# Side-chain recognition between a nanobody and a DUF2200 protein

The target was a bacterial DUF2200 domain-containing protein, and the binder was a nanobody (VHH).

Target sequence: MAGHRIFGTPVAAVYPHYLAKVERKGHTKAELDTVIEWLTGFDDRALAQHLADETSFEDFFAAAHLNPNAPLITGVICGVRIEELEDPLMRQIRYLDKLVDEVAKGRPMAKVLRTT

Starting nanobody: QVQLVETGGGLVQPGGSLRLSCTASGFFDGFLPMRWVRQAPGKGLEWLSGIFVWLGDPTYADSVKGRFTISRDNAKNTLYLQMNSLQPDDTAVYFCAAESPQRSGRGGRTRVIDYWGQGTQVTVSS

The two are predicted to dock like this:
Amino acid sequence: MAGHRIFGTPVAAVYPHYLAKVERKGHTKAELDTVIEWLTGFDDRALAQHLADETSFEDFFAAAHLNPNAPLITGVICGVRIEELEDPLMRQIRYLDKLVDEVAKGRPMAKVLRTT
Amino acid sequence: QVQLVETGGGLVQPGGSLRLSCTASGFFDGFLPMRWVRQAPGKGLEWLSGIFVWLGDPTYADSVKGRFTISRDNAKNTLYLQMNSLQPDDTAVYFCAAESPQRSGRGGRTRVIDYWGQGTQVTVSS
């Protein structure tokens, strides 16, 4: 499968749309950043630096220490079943998309942040 | 580079329906954030609806929720706005707009550039 254009897209180009999605539903930037940081292992400073540096999704996830519970993120997002994705990077991006959607839908943070 | 062309405007009676189309040409990969905006006579721009196909969920201004539906056909590079239950205060020029991340010369900096169509007139009148 050819690489998707999203891979070379800066996270900073998509981040405002993530923020708009959660804020439109009454949720906060802090909740958004919490799920990004849980997924990637970045702290506030590292996340801010990646946004300022316009780090691509590919380089963003390459630099991340992906949460070991990320594979517990399953189901459909935007018409795509996450567990059926073959490309690891596409799956990691869709993990993030799924978590953002769950925040927007008001799922309790204790359930969004997967635990065993 | 990206060109947006709106079609489907026209005259319609109150309570009627129209479907606007916005076709993108030039560089296009199907995941651009896109939106519909209108400008009624003598008024400012009003955002109506947006979609970022990558994120899936369309959004709507309260003034059009339940009456307007945004959708996208990636195979045709076309954004649609289905407008139902039209009323005289829906009379406006309707614009399609898209955001595209673009690198700015050497150095690799990325910025978001807005592209706008020319607009299509919708008139709701007896």

The target's site was largely helical. Nonpolar residues, including Ile6, Val14, Met90 and Ile93, lay among basic ones such as Arg5, Lys21 and Arg24 and acidic ones such as Glu54 and Asp97. Numbering runs sequentially along each chain and follows no antibody convention. All structures, and the effects of all changes, were computed rather than measured.

## Trial 1: Trp54 and Thr110

The starting nanobody, serving as the current lead, received alanine in place of Trp54 (CDR2) and aspartate in place of Thr110 (CDR3). The tryptophan had touched target His4, Ile6, Met90, Ile93, Arg94 and Asp97, hydrogen bonding to the last two. The threonine had met target Pro10 and made a backbone hydrogen bond with Glu54.

The pair was expected to weaken the complex greatly, and no reliable binding geometry emerged. Loss of the broad indole surface was a plausible cause, although neither change was tested alone.

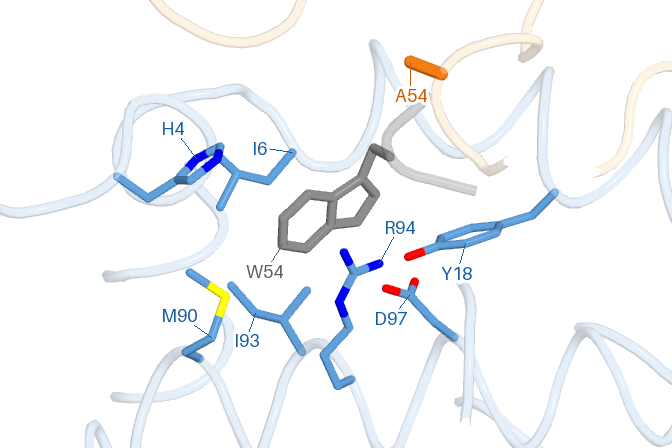
Alanine (orange) in place of Trp54 (gray), laid onto the earlier pose, with target residues including Ile6, Met90, Ile93 and Asp97 in blue. The close-ups each come from a single predicted structure, whose polar contacts are dashed; the description keeps to bonds found in a majority of the models.

## Trial 2: Asp29 and Phe52

Histidine was put in place of Asp29 (CDR1), which had rested against target Arg5, and serine in place of Phe52 (CDR2), which had covered target Val14 and His17.

With both present, predicted binding was far weaker than for the current lead. The nanobody could not be placed with confidence, perhaps for want of the negative charge, the aromatic ring or both.

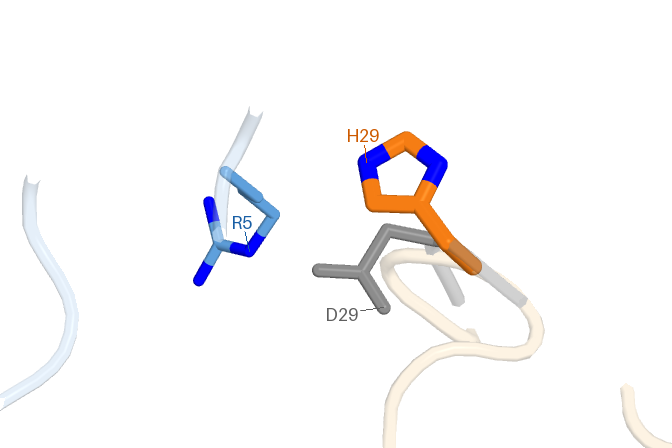
Histidine in place of Asp29, laid onto the earlier pose beside target Arg5.

## Trial 3: Phe31

This variant had glutamate in place of Phe31, a CDR1 residue that had lain against target His4, Arg5 and Ile6.

In terms of predicted binding, this was a step backward from the current lead, and the new contacts were uncertain. Despite the nearby arginine, a carboxylate probably made a poor substitute for a ring that could shield nonpolar surface.

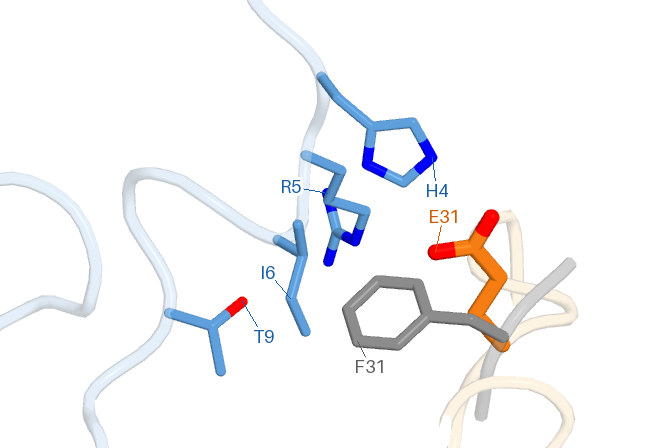
Glutamate in place of Phe31, with target His4, Arg5, Ile6 and Thr9.

## Trial 4: Asp29 and Asp57

Asparagine in place of Asp29, the neighbor of target Arg5, accompanied lysine in place of Asp57 (CDR2). Asp57 had formed a salt bridge with target Lys21 while lying near the like charge of target Asp101.

These changes were expected to leave the complex much weaker than the current lead's, and they yielded no dependable pose. Any relief of repulsion from Asp101 may have been outweighed by removing two acids from beside basic target residues.

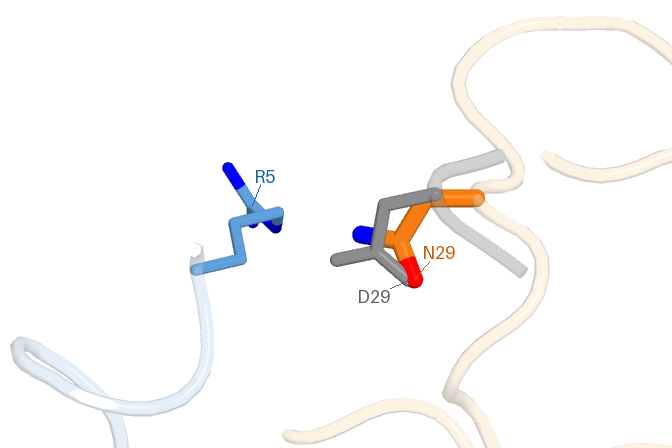
Asparagine in place of Asp29, superimposed on the earlier pose near target Arg5.

## Trial 5: Asp29 and Gly56

Isoleucine stood in place of Asp29, beside target Arg5, and leucine in place of Gly56 (CDR2), which had only grazed target Cys78.

With these two residues, modelled binding fell far below that of the current lead, and the interface was unresolved. Leucine might have crowded the loop, but the missing aspartate offered an equally reasonable explanation.

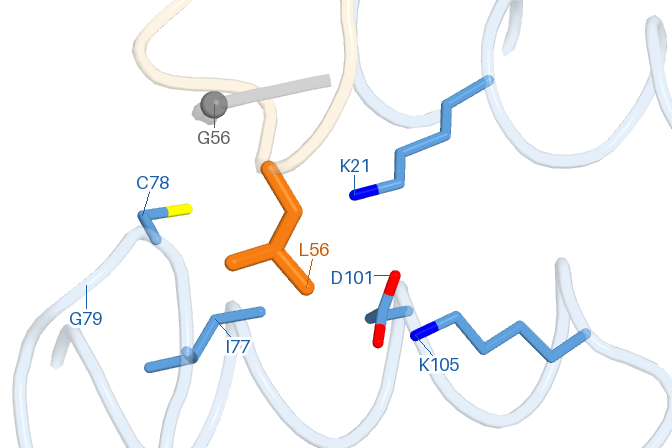
Leucine in place of Gly56, laid onto the earlier pose near target residues including Ile77, Cys78 and Gly79.

## Trial 6: Asp29

The sole change was serine in place of Asp29, the CDR1 contact with target Arg5.

For predicted binding, this was a large step back from the current lead, with no trustworthy pose. Serine is small and polar but uncharged, so the result suggested a need for the carboxylate. Losing Asp29 could thus have sufficed to explain trials 2, 4 and 5.

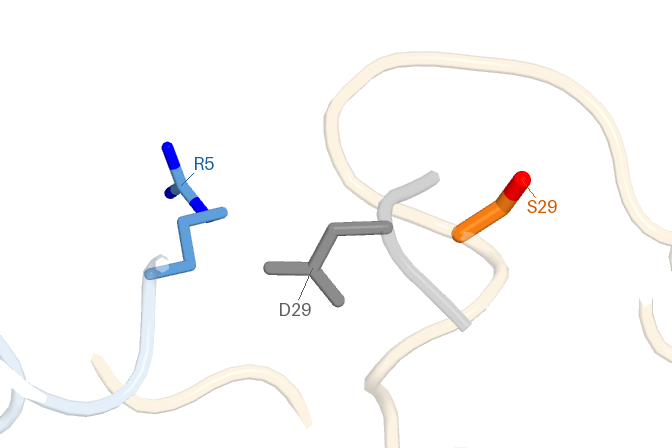
Serine in place of Asp29, overlaid on the earlier pose with target Arg5.

## Trial 7: Gly56 and Gly108

Glutamate was introduced in place of Gly56 and phenylalanine in place of Gly108 (CDR3). The glycines had lightly brushed target Cys78 and Glu54, respectively.

The pair was expected to leave the strength of the complex about unchanged, and the current lead was retained. Glu56 lay against target Cys78, while Phe108 merely skimmed target Ala52, Asp53 and Glu54. Binder Asp57 gained packing with target Lys21 and a salt bridge to Arg24, and binder Arg109 gained a backbone hydrogen bond to target Glu54. Binder Glu99 lost its hydrogen bond to target His17. The added contacts evidently brought no net benefit.

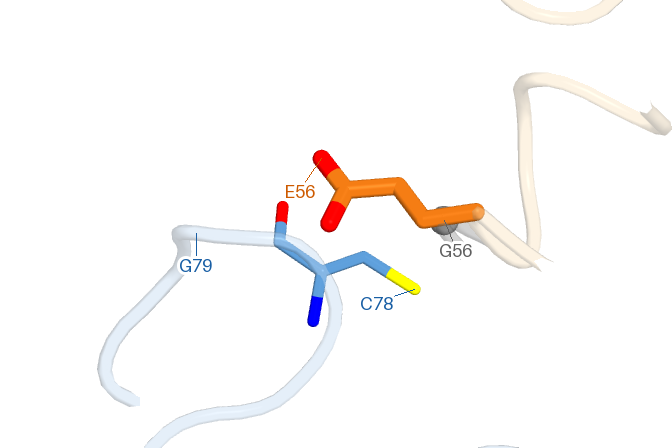
Glutamate in place of Gly56, with target Cys78 and Gly79.

## Trial 8: Leu55

Isoleucine was tried in place of Leu55, a CDR2 residue seated against target His17 and Tyr18.

With isoleucine there, computed binding was weaker than for the current lead. Both contacts survived and a backbone hydrogen bond to target Lys21 appeared, so the contacts did not explain the loss. Branching closer to the backbone may have fitted less comfortably.

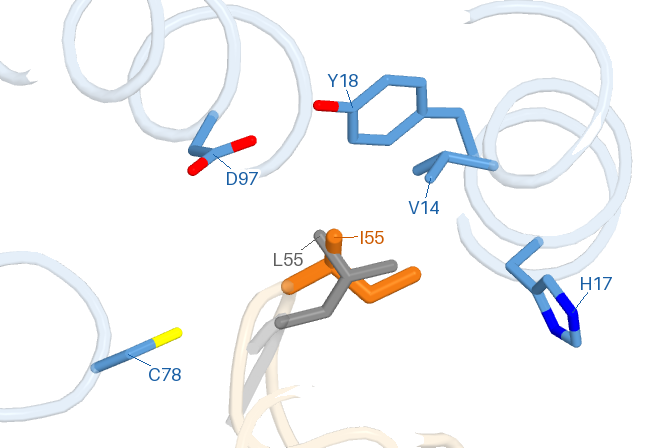
Isoleucine in place of Leu55, among target residues including His17 and Tyr18.

## Trial 9: Phe27 and Phe52

Tyrosine went in place of both Phe27 (CDR1), which had touched target Arg5, and Phe52, which had touched target Val14 and His17.

In modelled binding, this was a major setback relative to the current lead, and no pose could be trusted. Each ring gained only a hydroxyl group. Burying one without a hydrogen-bond partner could have been costly, but the responsible position was not established.

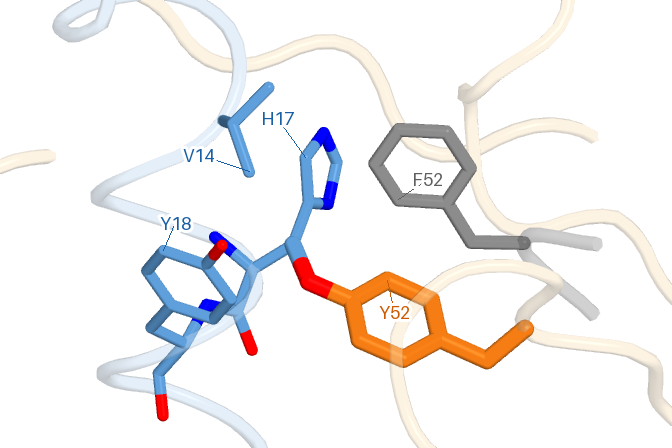
Tyrosine in place of Phe52, with target Val14, His17 and Tyr18.

## Trial 10: Pro101

The nanobody received leucine in place of Pro101, a CDR3 residue in contact with target Ala13.

This change was expected to strengthen the complex, and the variant became the current lead. Leu101 kept the contact with Ala13 and also reached target Thr9, although binder Glu99 lost its hydrogen bond to target His17. Longer nonpolar reach, or a backbone freed from the proline ring, probably helped.

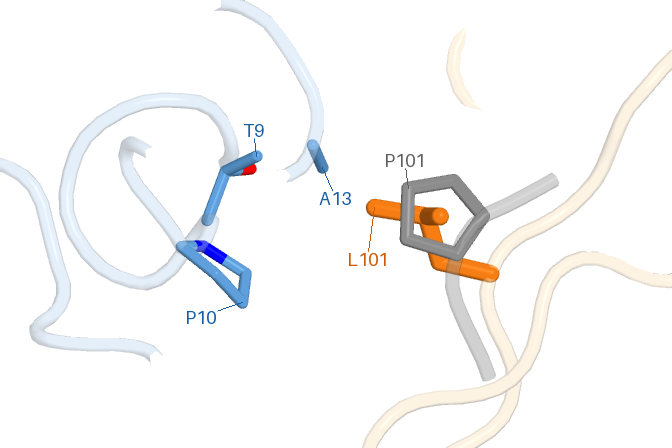
Leucine in place of Pro101, with target Thr9, Pro10 and Ala13.

## Trial 11: Phe52

With Leu101 carried forward, threonine was put in place of Phe52, whose ring had lain over target Val14 and His17.

With threonine present, predicted binding was far weaker than for the current lead, and the docking was uncertain. This isolated change suggested that a short, polar side chain could not supply the packing surface of the ring.

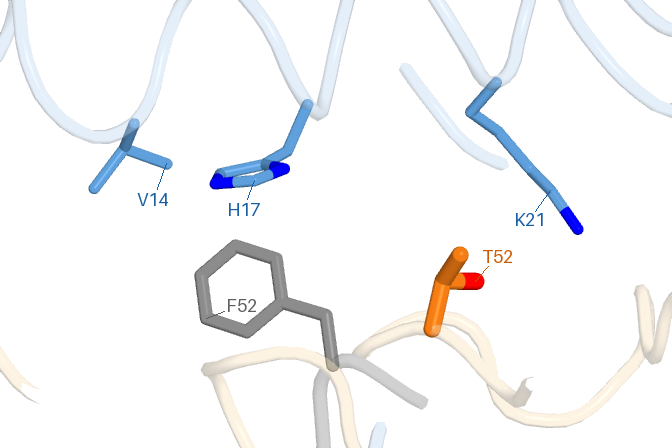
Threonine in place of Phe52, with target Val14, His17 and Lys21.

## Trial 12: Asp29

Alanine was tested in place of Asp29, which in the current lead both touched target Arg5 and formed a salt bridge with it.

In terms of computed binding, this was a long step backward, leaving no well-defined interface. As with serine, removal of the charge partner for Arg5 was the likely reason.

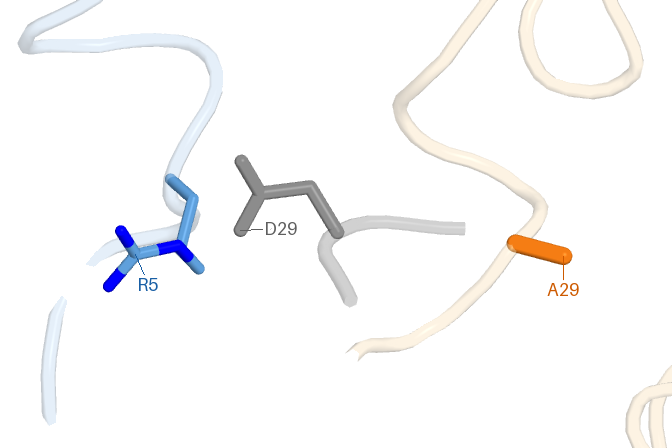
Alanine in place of Asp29, laid onto the earlier pose next to target Arg5.

## Trial 13: Phe52 and Arg109

Threonine in place of Phe52, the contact with target Val14 and His17, was combined with isoleucine in place of Arg109 (CDR3), which had lain against target Glu54 in a salt bridge.

The combination was expected to weaken the complex severely relative to the current lead, and it gave no reliable placement. Because Thr52 alone had already caused a large predicted loss, little could be inferred about Arg109.

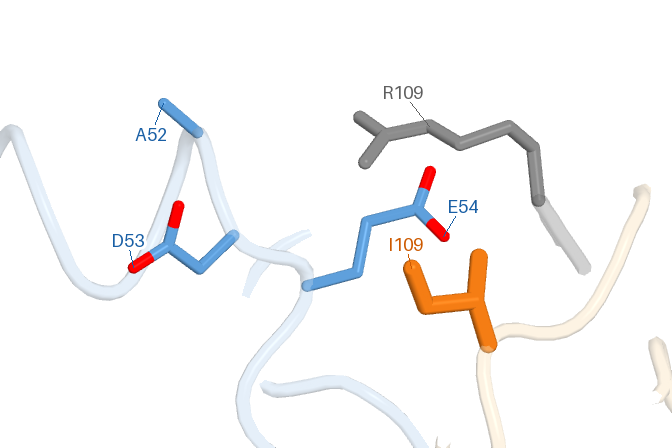
Isoleucine in place of Arg109, superimposed on the earlier pose with target Ala52, Asp53 and Glu54.

## Trial 14: Asp29 and Leu55

This variant carried glutamine in place of Asp29 and phenylalanine in place of Leu55. The aspartate had paired with target Arg5. The leucine had touched target His17 and Tyr18 and made a backbone hydrogen bond with Lys21.

With both changes, modelled binding was much weaker than for the current lead, and the contacts could not be assigned. Glutamine cannot form a salt bridge, which may have been enough to explain the loss; the ring's share was unknown.

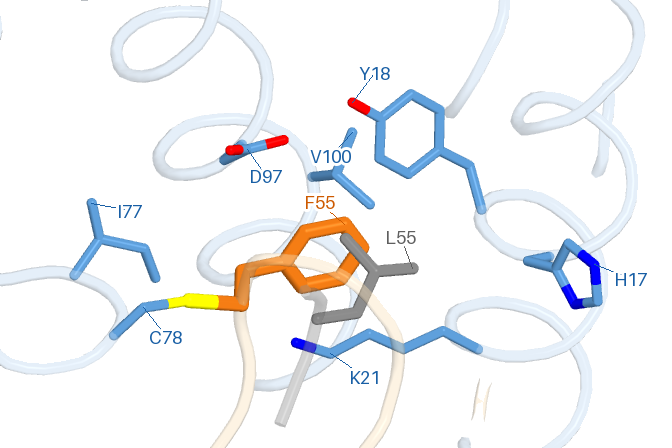
Phenylalanine in place of Leu55, among target residues including His17, Tyr18 and Lys21.

## Trial 15: Pro33 and Gly56

Valine was introduced in place of Pro33 (CDR1), which had rested on target His17, and aspartate in place of Gly56, which had scarcely reached target Cys78.

In terms of predicted binding, the pair was a large improvement, and this variant became the current lead. Yet Val33 only grazed His17, and Asp56 had no persistent target contact. Binder Leu55 exchanged its contact with target His17 for one with Asp97, and binder Asp57 gained a salt bridge to target Arg24. Binder Phe27 and Phe31 lost their packing against target Arg5 and Ile6, respectively.

Replacing proline or glycine alters backbone preferences, so the benefit may have come indirectly, through a resettling of the loops. Neither change could be credited alone.

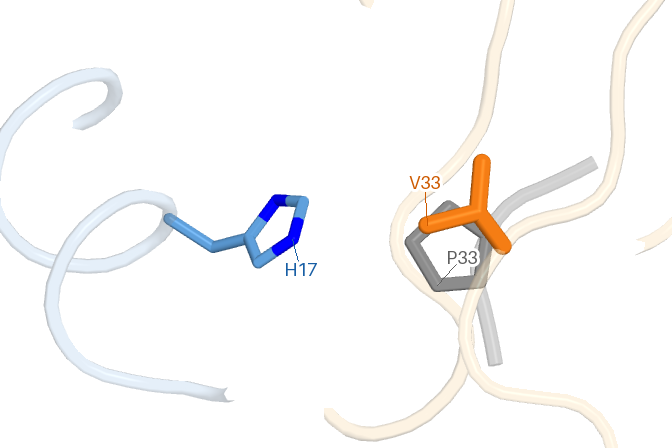
Valine in place of Pro33, with target His17.

## Trial 16: Phe31 and Leu55

Leucine was put in place of Phe31, which by then had no stable target contact, and isoleucine in place of Leu55, which touched target Tyr18, Cys78 and Asp97.

These changes were expected to weaken the complex relative to the current lead. Leu31 met target His4, Arg5 and Ile6, Ile55 met target His17, Tyr18 and Lys21, and new backbone hydrogen bonds formed. However, binder Trp54 lost packing against target Ile93 and Asp97, and binder Thr110 lost its backbone hydrogen bond to target Glu54. The new contacts may have displaced more valuable ones.

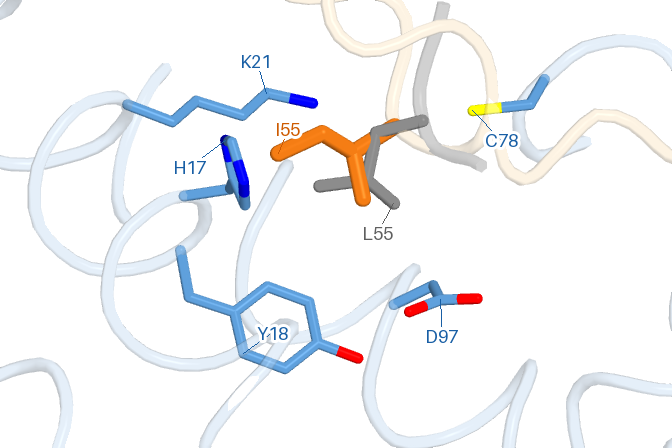
Isoleucine in place of Leu55, with target His17, Tyr18, Lys21, Cys78 and Asp97.

## Trial 17: Leu55

Phenylalanine alone was tried in place of Leu55, which sat among target Tyr18, Cys78 and Asp97.

With the ring there, predicted binding was weaker than for the current lead. Phe55 touched target Tyr18 and Lys21 but no longer Cys78 or Asp97, suggesting that it could not settle into the space leucine had occupied.

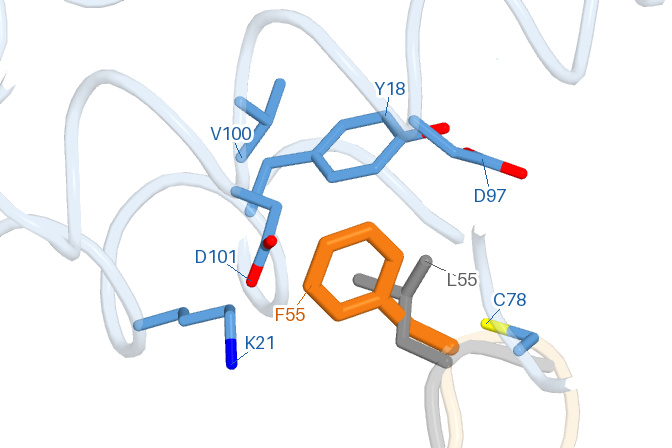
Phenylalanine in place of Leu55, among target residues including Tyr18, Lys21, Cys78 and Asp97.

## What the target asked of a binder

The best design came from trial 15 and was predicted to bind far better than the starting nanobody. It carried valine in place of Pro33, aspartate in place of Gly56 and leucine in place of Pro101.

Final nanobody: QVQLVETGGGLVQPGGSLRLSCTASGFFDGFLVMRWVRQAPGKGLEWLSGIFVWLDDPTYADSVKGRFTISRDNAKNTLYLQMNSLQPDDTAVYFCAAESLQRSGRGGRTRVIDYWGQGTQVTVSS

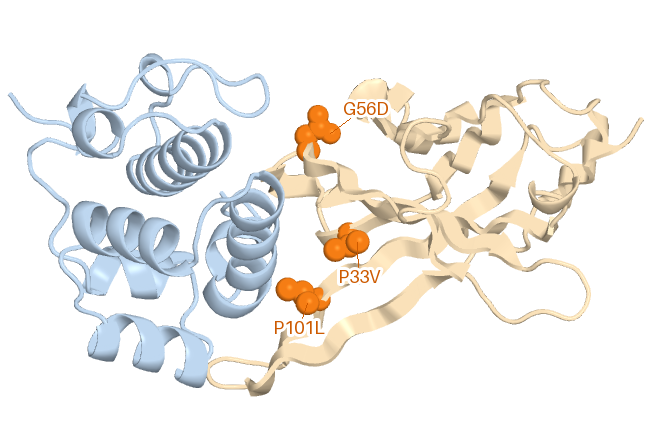
The final complex, with the target in pale blue, the binder in pale orange and the side chains that differ from the start as orange spheres.

CDR2 carried most of this confidently modelled interface. Trp54 spanned the target patch around Ile6, Met90 and Ile93 and hydrogen bonded to Arg94 and Asp97. Phe52 covered target Val14 and His17, while Leu55 met target Tyr18, Cys78 and Asp97. Asp57 lay against target Lys21 and paired with Arg24, which binder Thr59 also touched. From CDR3, Arg109 and Thr110 held target Glu54 through a salt bridge and hydrogen bonds.

The predictions favored phenylalanine at binder position 52, leucine at 55 and aspartate at 29, although Asp29 was not among the final design's steady contacts. They also favored leucine at 101 and the pairing of Val33 with Asp56. Support for keeping the large aromatic Trp54, acidic Asp57, basic Arg109 and polar Thr110 was less direct, resting on their contacts and on combined changes. The predictions argued against neutral residues at 29, glutamate at 31, a small polar side chain at 52, and isoleucine or phenylalanine at 55.